# A nanobody against a viral metagenome major intrinsic protein

The starting design is a nanobody that sits against loops and nearby helices of a major intrinsic protein from a viral metagenome, with CDR3 making most of the contacts. All structures and binding effects described here are computed, and none has been measured.

Target: MDGQITLPMKLGVEFVGTIFFLSVIVSTGNWAAIGGALALCAFLGGGISGGHFNPAVTFMFYMKDTIPLTDAGLYVVAQLAGAAVALAAYQNLVVKRIANSR

Starting nanobody: EVQLLESGGGLVQAGDSLRLSCAASGRTKYKYTMGWFRQAPGKEREFVAAINWEGTIIYYADSVKGRFTISRDNAKNTVYLQMNSLKPEDTAIYYCAAAYDSNIFGYINEYNAQYWGQGTQVTVSS

Here is the predicted structure of the unmutated complex.
Amino acid sequence: MDGQITLPMKLGVEFVGTIFFLSVIVSTGNWAAIGGALALCAFLGGGISGGHFNPAVTFMFYMKDTIPLTDAGLYVVAQLAGAAVALAAYQNLVVKRIANSR
Amino acid sequence: EVQLLESGGGLVQAGDSLRLSCAASGRTKYKYTMGWFRQAPGKEREFVAAINWEGTIIYYADSVKGRFTISRDNAKNTVYLQMNSLKPEDTAIYYCAAAYDSNIFGYINEYNAQYWGQGTQVTVSS
């Protein structure tokens, strides 16, 4: 019973995994890389958080009566926060570098 | 908020069959993946079998494939483990466990299990 997975651990996995997954989307545009990124997130984090990484997935599990509304809401917040971080990182580390190299 | 109670354990001879039951109480509206684990004396607890809510995703440990069958009756909130062709090495305390059925793989392990039963002893004599 010690060492059980806690809700903050699940939210952390959803947050970090979503950052990674969406960063691959926005920076590569490559279907193999995008599919591989999601597969890696599911492989590494799926046993911890359940491997959602998407509000639609979380909403589906909520509609199935397999996750409480409060947990589902927090998952969505973590995922959307991850999306914001991924976009901000892309704009500041990639887009600005290209613009500044001129 | 969910309590799990195993039953059906006992002393049997090698080759016999035994059926374990795990009744869930607490009347939660949430759907659970259910699993069985076992712990032999001096060994770590090991996975035996798991079944998702719909019964469409089922896992077995290699050591029990073909001999054990997991099933569930959601109207009774009960999961079963039919153990056939029992061997002395199957001797252990058998634990029922539950986790939300919100994992994309539909599995349960010792770390994501949210609720555990107290266990039922199965002893298989030669």

Numbering runs sequentially along each chain and follows no antibody scheme. In CDR3, Tyr100, Asp101 and Ser102 gather around the target's Thr66. Asn103, Ile104, Phe105 and Tyr107 cover a glycine-rich target stretch from Ala42 to Gly51, while Tyr111 and Ala113 meet the target's N-terminal segment. Tyr30 and Lys31 of CDR1 lie along the target loop from Asp65 to Pro68, and Glu54 of CDR2 forms a salt bridge with target Lys64. Each mutant is compared with the parent, the best design up to that point.

1. With I104F, in CDR3, the predicted effect is strongly negative. The parent's Ile104 makes a main-chain hydrogen bond with target Gly50 and fits against Gly50, Gly51 and Phe61. The mutant cannot be placed on the target with confidence, so its contacts are unknown. A rigid phenyl ring may be too large for a site walled partly by backbone. Ile104 stays.

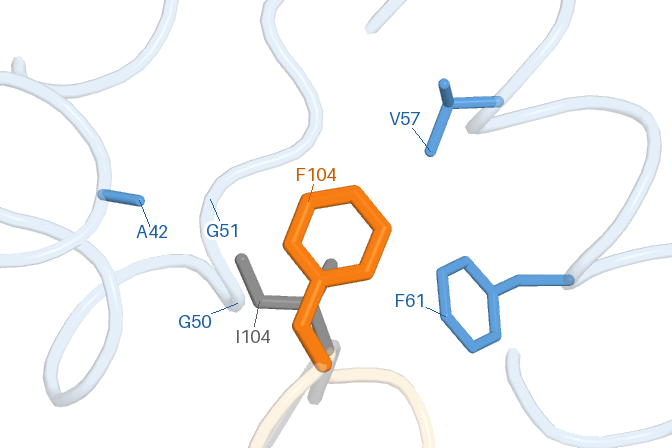
I104F beside target Gly50, Gly51 and Phe61, with the old side chain in gray, the new one in orange and target residues in blue. Only one of the repeated predictions is pictured each time, with dashes for its possible hydrogen bonds; only those that persist from model to model count as bonds in the text.

2. Combining K29R in CDR1 with S102R in CDR3 is predicted to impair binding. Lys29 only grazes target Asp65, and Arg29 makes no lasting contact. Arg102 keeps the serine's hydrogen bonds to target His52 and Thr66 and adds a salt bridge with Asp71, but it leaves Phe61 and brings positive charge near Lys10. Binder Tyr100 also loses target Thr66 and Pro68, and Tyr111 loses its main-chain bond to target Ile5. Arg102 is the likelier cause, though this pair cannot establish that. Neither edit is kept.

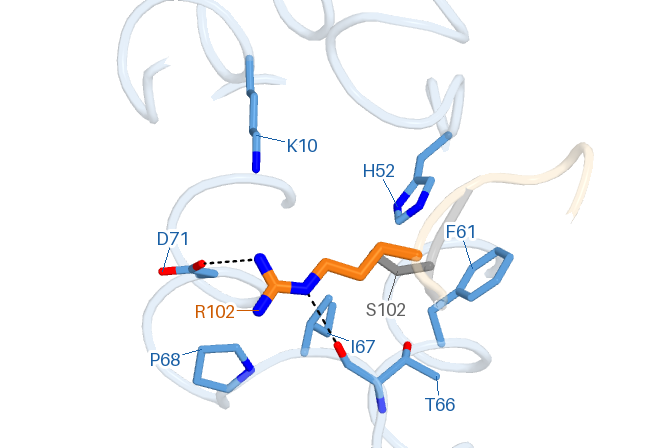
S102R among target Lys10, His52, Phe61, Thr66 and Asp71.

3. The CDR3 double mutant S102N and Y107F is expected to be a stronger binder. Asn102 reproduces the serine's contacts, bonding through its main chain to target His52, bonding to the Thr66 backbone and resting against Phe61 and Thr66. Phe107 still lies on target Gly47 but, lacking a hydroxyl, gives up the hydrogen bond there. These contacts do not explain the gain, and neither edit can be credited alone. This mutant becomes the parent.

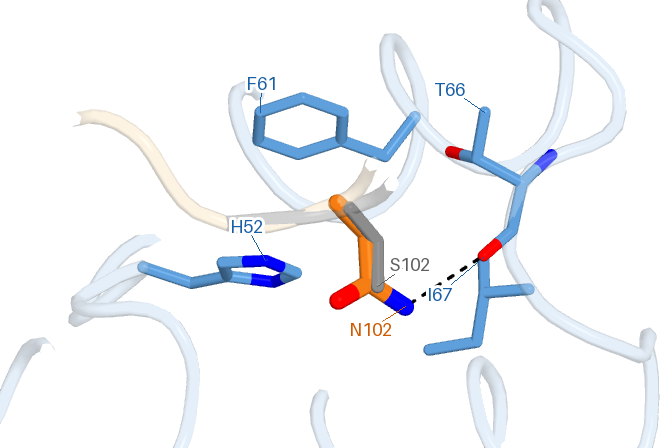
S102N with target His52, Phe61, Thr66 and Ile67.

4. For K29Q, in CDR1, the predicted effect is neutral. Lysine and glutamine both just brush target Asp65, so the charge at this peripheral position seems to count for little. The parent keeps Lys29.

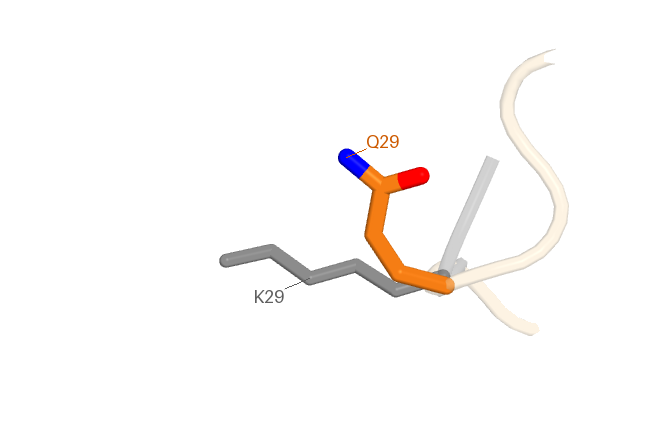
K29Q, with no target residue near enough to be drawn.

5. Q114D, near the end of CDR3, leaves predicted binding essentially unchanged. Gln114 has only a glancing contact with target Gln4, which the shorter aspartate does not maintain. Binder Asn102 picks up target Ile67, to no evident benefit. Position 114 appears marginal to the interface, and the edit is not adopted.

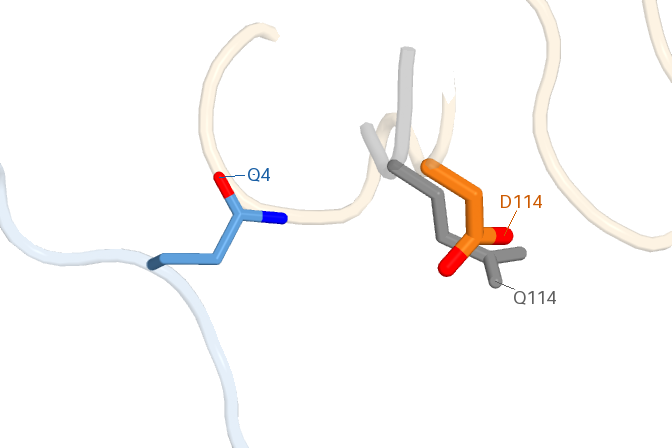
Q114D near target Gln4.

6. Together, N102S and N103T in CDR3 are predicted to impair binding severely. Ser102 keeps the bond to target His52 and its contacts with Phe61 and Thr66, but here misses the bond to the Thr66 backbone. Thr103 still touches target Gly50 yet loses the asparagine's hydrogen bond to the Gly46 backbone, perhaps because it is too short. A new contact between binder Ile104 and target Ala42 does not compensate. Since the starting design accommodates Ser102, suspicion falls on Thr103, although it is never tested alone. Both asparagines stay.

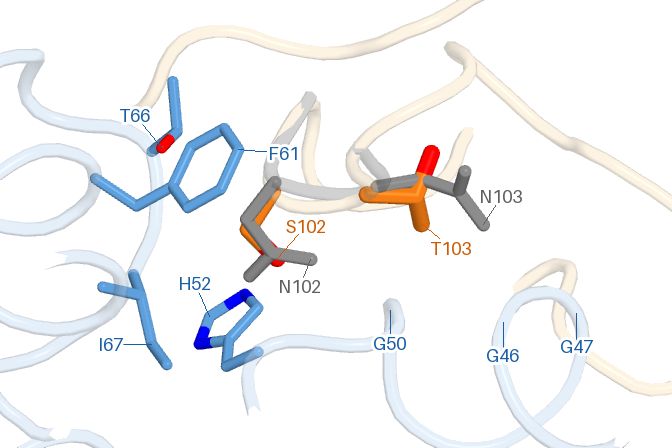
N102S and N103T beside target Gly46, Gly50, His52, Phe61 and Thr66.

7. A mutant carrying E54N in CDR2 and Y111W in CDR3 is expected to be a much weaker binder. In the parent, Glu54 pairs with target Lys64, while Tyr111 lies against target Gly3 and Ile5 and bonds to the Ile5 main chain. No reliable placement emerges for the mutant. A neutral asparagine cannot form the salt bridge, and tryptophan may crowd the N-terminal segment, so either edit could be responsible. Both are dropped.

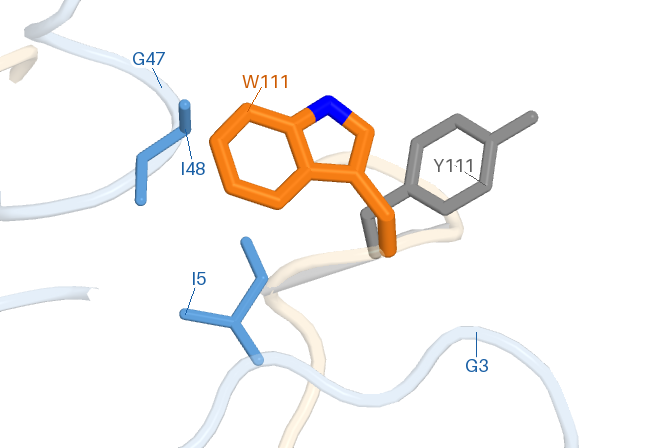
Y111W laid onto the parent's pose, with target Gly3, Ile5, Gly47 and Ile48.

8. The predicted effect of F107R with E110T, both in CDR3, is negative. Phe107 rests on target Gly47, whereas Arg107 settles against nothing on the target. Position 110 only skims target Gln4, whichever residue it holds. The pair also makes the loop more positive, which may be unwelcome on a face bearing target Lys10, but the two contributions cannot be separated. The parent stands.

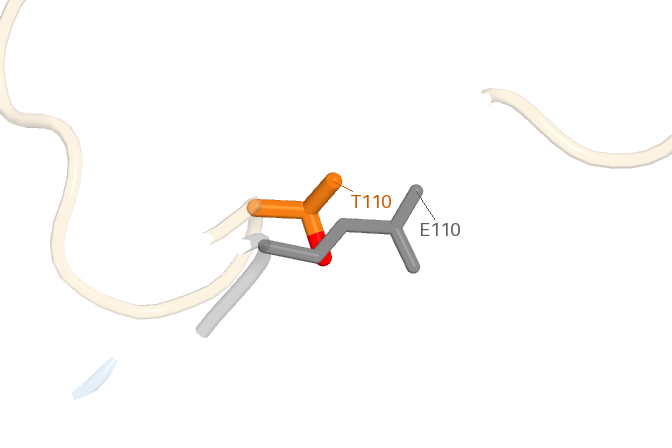
E110T, with no target residue close enough to appear.

9. K31Y, in CDR1, is predicted to impair binding. Tyr31 preserves the main-chain hydrogen bond with target Asp65 but loses the lysine's close packing with that residue. A flexible, positive side chain plausibly suits an acidic neighbour better than a ring does. Binder Asp101 gains a salt bridge with target Lys64, yet this does not offset the change, and Lys31 is retained.

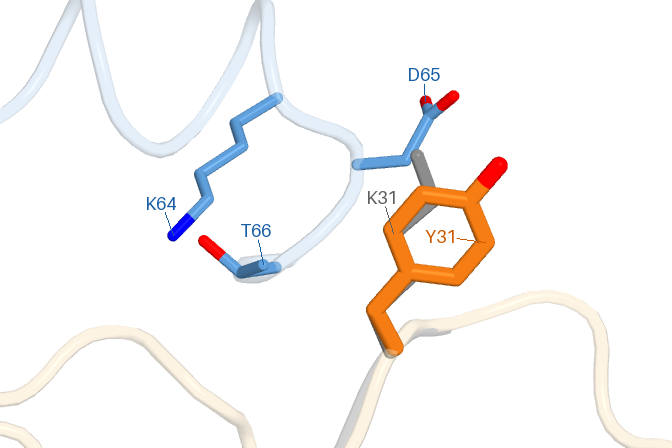
K31Y alongside target Lys64, Asp65 and Thr66.

10. On its own, N102R in CDR3 has a strongly negative predicted effect. Arg102 keeps the hydrogen bonds to target His52 and Thr66, but trades Phe61 for Ile67 and approaches the like charge of Lys10, this time without a salt bridge to Asp71. As in mutant 2, binder Tyr30 gains contact with target Thr66, while Tyr100 loses Thr66 and Pro68 and Tyr111 loses its bond to Ile5. The repeated pattern suggests that a long, positive side chain here unsettles distant parts of CDR3. Asn102 stays.

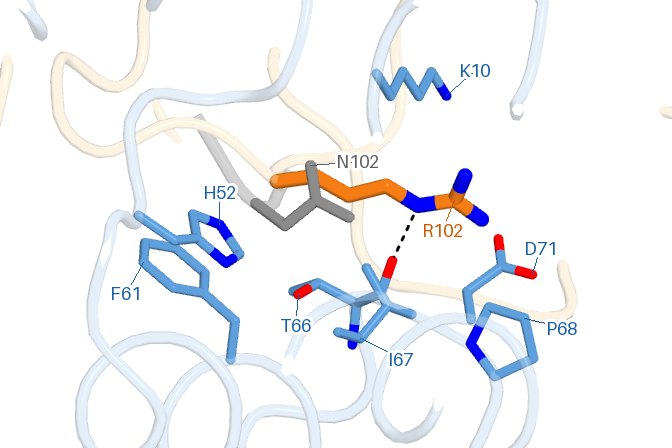
N102R among target Lys10, His52, Phe61, Thr66 and Ile67.

11. F107H, in CDR3, is predicted to improve binding. His107 gives up the phenylalanine's contact with target Gly47 and has no persistent partner of its own, but binder Asn109 now bonds to the Gly47 backbone. The smaller, more polar ring may let that neighbour move in. Simply vacating Gly47 seems insufficient, since mutant 8 does so too without gaining this bond. His107 goes into the parent.

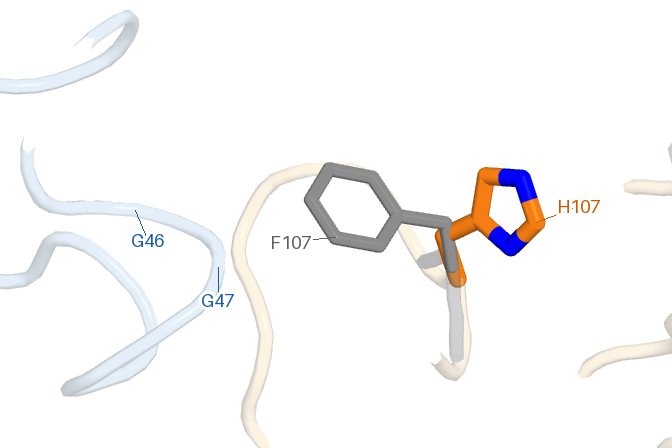
F107H near target Gly46 and Gly47.

12. With D101P, in CDR3, the nanobody is expected to be a far weaker binder. Asp101 lies against target Thr66 and bonds to it through the binder's main chain, whereas the mutant has no dependable binding position. Proline lacks an amide hydrogen and restricts the backbone, so it could remove that bond or reshape the loop. The edit is rejected.

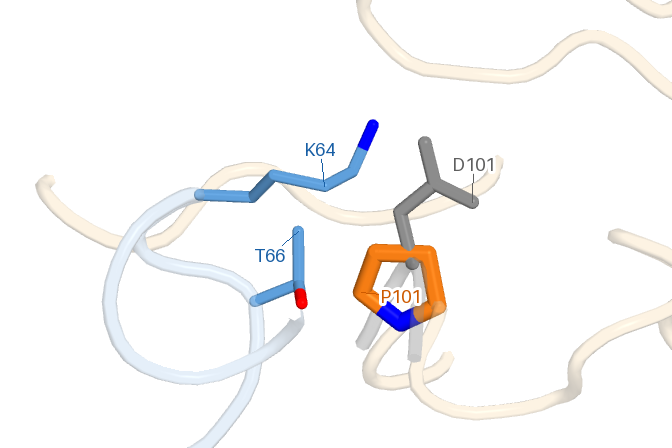
D101P next to target Lys64 and Thr66.

13. Pairing D101E with Y111S, both in CDR3, gives a large negative predicted effect. Glu101 retains the aspartate's contacts with target Thr66, but Ser111 lets go of target Gly3 and Ile5, including the main-chain bond. The nanobody shifts, breaking the salt bridge from Glu54 to target Lys64 and pulling Tyr100 off target Thr66 and Pro68. Loss of the tyrosine ring is a plausible trigger, though the longer acid may contribute. Neither edit is carried forward.

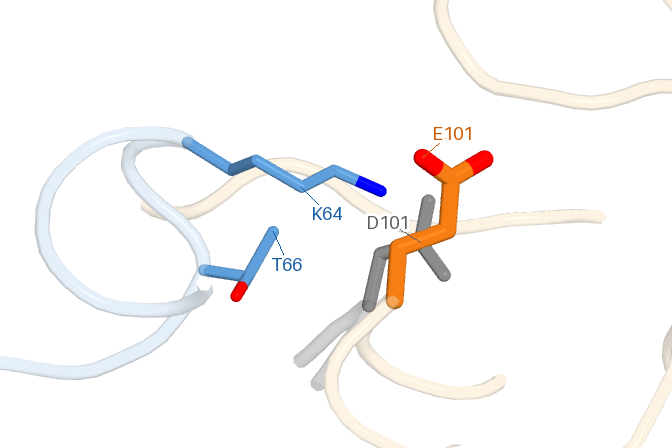
D101E next to target Lys64 and Thr66.

14. For N112D, in CDR3, the predicted effect is positive. In the parent, Asn112 bonds to the backbone of target Gly47. Aspartate, nearly the same shape but negatively charged, forms a salt bridge with target Lys10 instead, and binder Phe105 gains contact with target Gly46. The lysine that appears to repel Arg102 thus acquires a complementary partner, which probably accounts for the gain. This mutant becomes the parent.

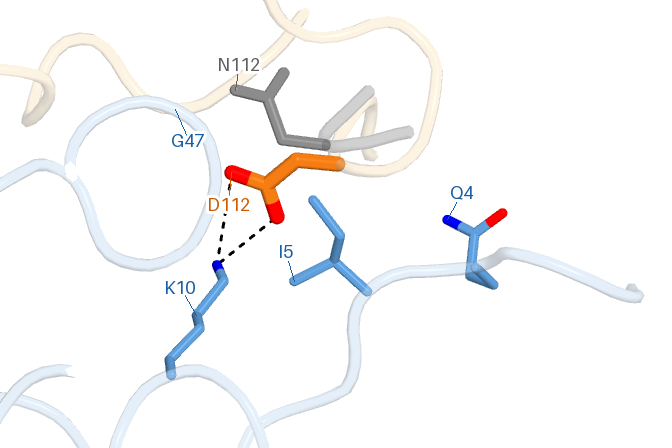
N112D with target Gln4, Ile5, Lys10 and Gly47.

15. Y30R, in CDR1, is expected to give a weaker binder. Both side chains touch target Pro68, and binder Asp112 gains a contact with target Ile5, so no lost contact explains the result. Aromatic rings often stack well against proline, and arginine may be a poorer substitute. Tyr30 remains.

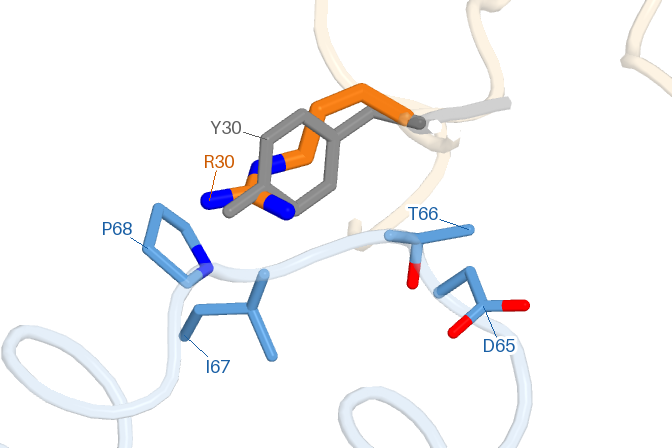
Y30R beside the target loop from Asp65 to Pro68.

16. D101N, in CDR3, is predicted to impair binding. Asn101 keeps both the main-chain bond and the packing with target Thr66, so the contacts offer little explanation. The chief difference is charge, and the acid may benefit from nearby target Lys64, with which it pairs in mutant 9. The parent keeps Asp101.

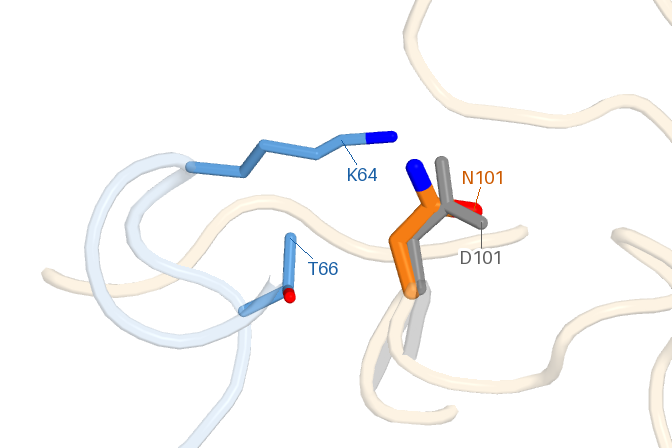
D101N next to target Lys64 and Thr66.

17. The predicted effect of Y111I, in CDR3, is negative. Ile111 still contacts target Gly3 and Ile5, but the main-chain hydrogen bonds that Tyr111 makes to target Gln4 and Ile5 both disappear. A side chain branched close to the backbone may hold the two chains out of register, so hydrophobic contact alone seems inadequate. Tyr111 stays.

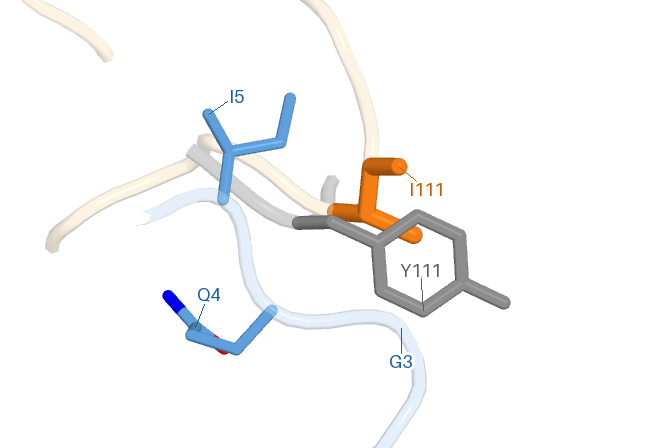
Y111I against target Gly3, Gln4 and Ile5.

The best design overall is mutant 14, which differs from the start by S102N, Y107H and N112D. It is expected to be a much stronger binder than the starting nanobody, and its interface is predicted with confidence.

Final nanobody: EVQLLESGGGLVQAGDSLRLSCAASGRTKYKYTMGWFRQAPGKEREFVAAINWEGTIIYYADSVKGRFTISRDNAKNTVYLQMNSLKPEDTAIYYCAAAYDNNIFGHINEYDAQYWGQGTQVTVSS

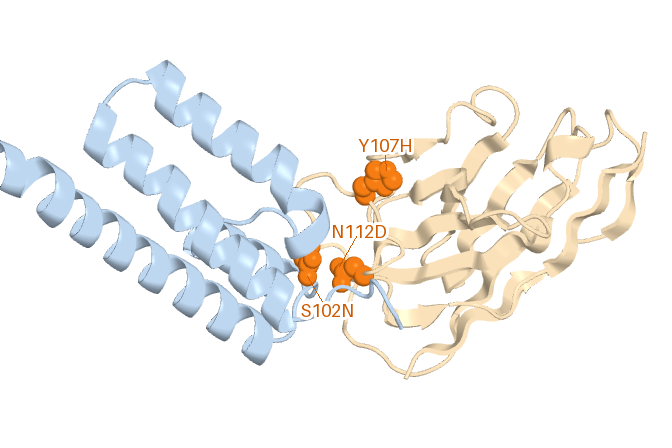
The final complex, with the target in pale blue, the binder in pale orange and the side chains that differ from the start as orange spheres.

Against this target, the predictions favor a CDR3 that hydrogen-bonds closely to exposed backbone. Along the glycine-rich stretch, that means Asn103 at target Gly46, Asn109 at Gly47 and the main chain of Ile104 at Gly50, with Phe105 covering Ala42 and Gly46. Position 104 prefers isoleucine to an aromatic ring, 102 a compact polar residue such as asparagine, and 107 histidine to phenylalanine. Tyr111 holds the target's N-terminal segment, while Tyr30, Lys31, Tyr100 and Asp101 hold its loop from Asp65 to Pro68.

The predictions also favor acids facing the target's lysines, with Asp112 at Lys10 and Glu54 at Lys64, although Glu54 is never varied alone. Positions 29 and 114 tolerate change with little consequence. They disfavor arginine at 102 or 30, phenylalanine at 104, tyrosine at 31, proline or asparagine at 101, and isoleucine at 111. Threonine at 103, arginine at 107 and serine or tryptophan at 111 are also best avoided, though the evidence against them comes only from double mutants.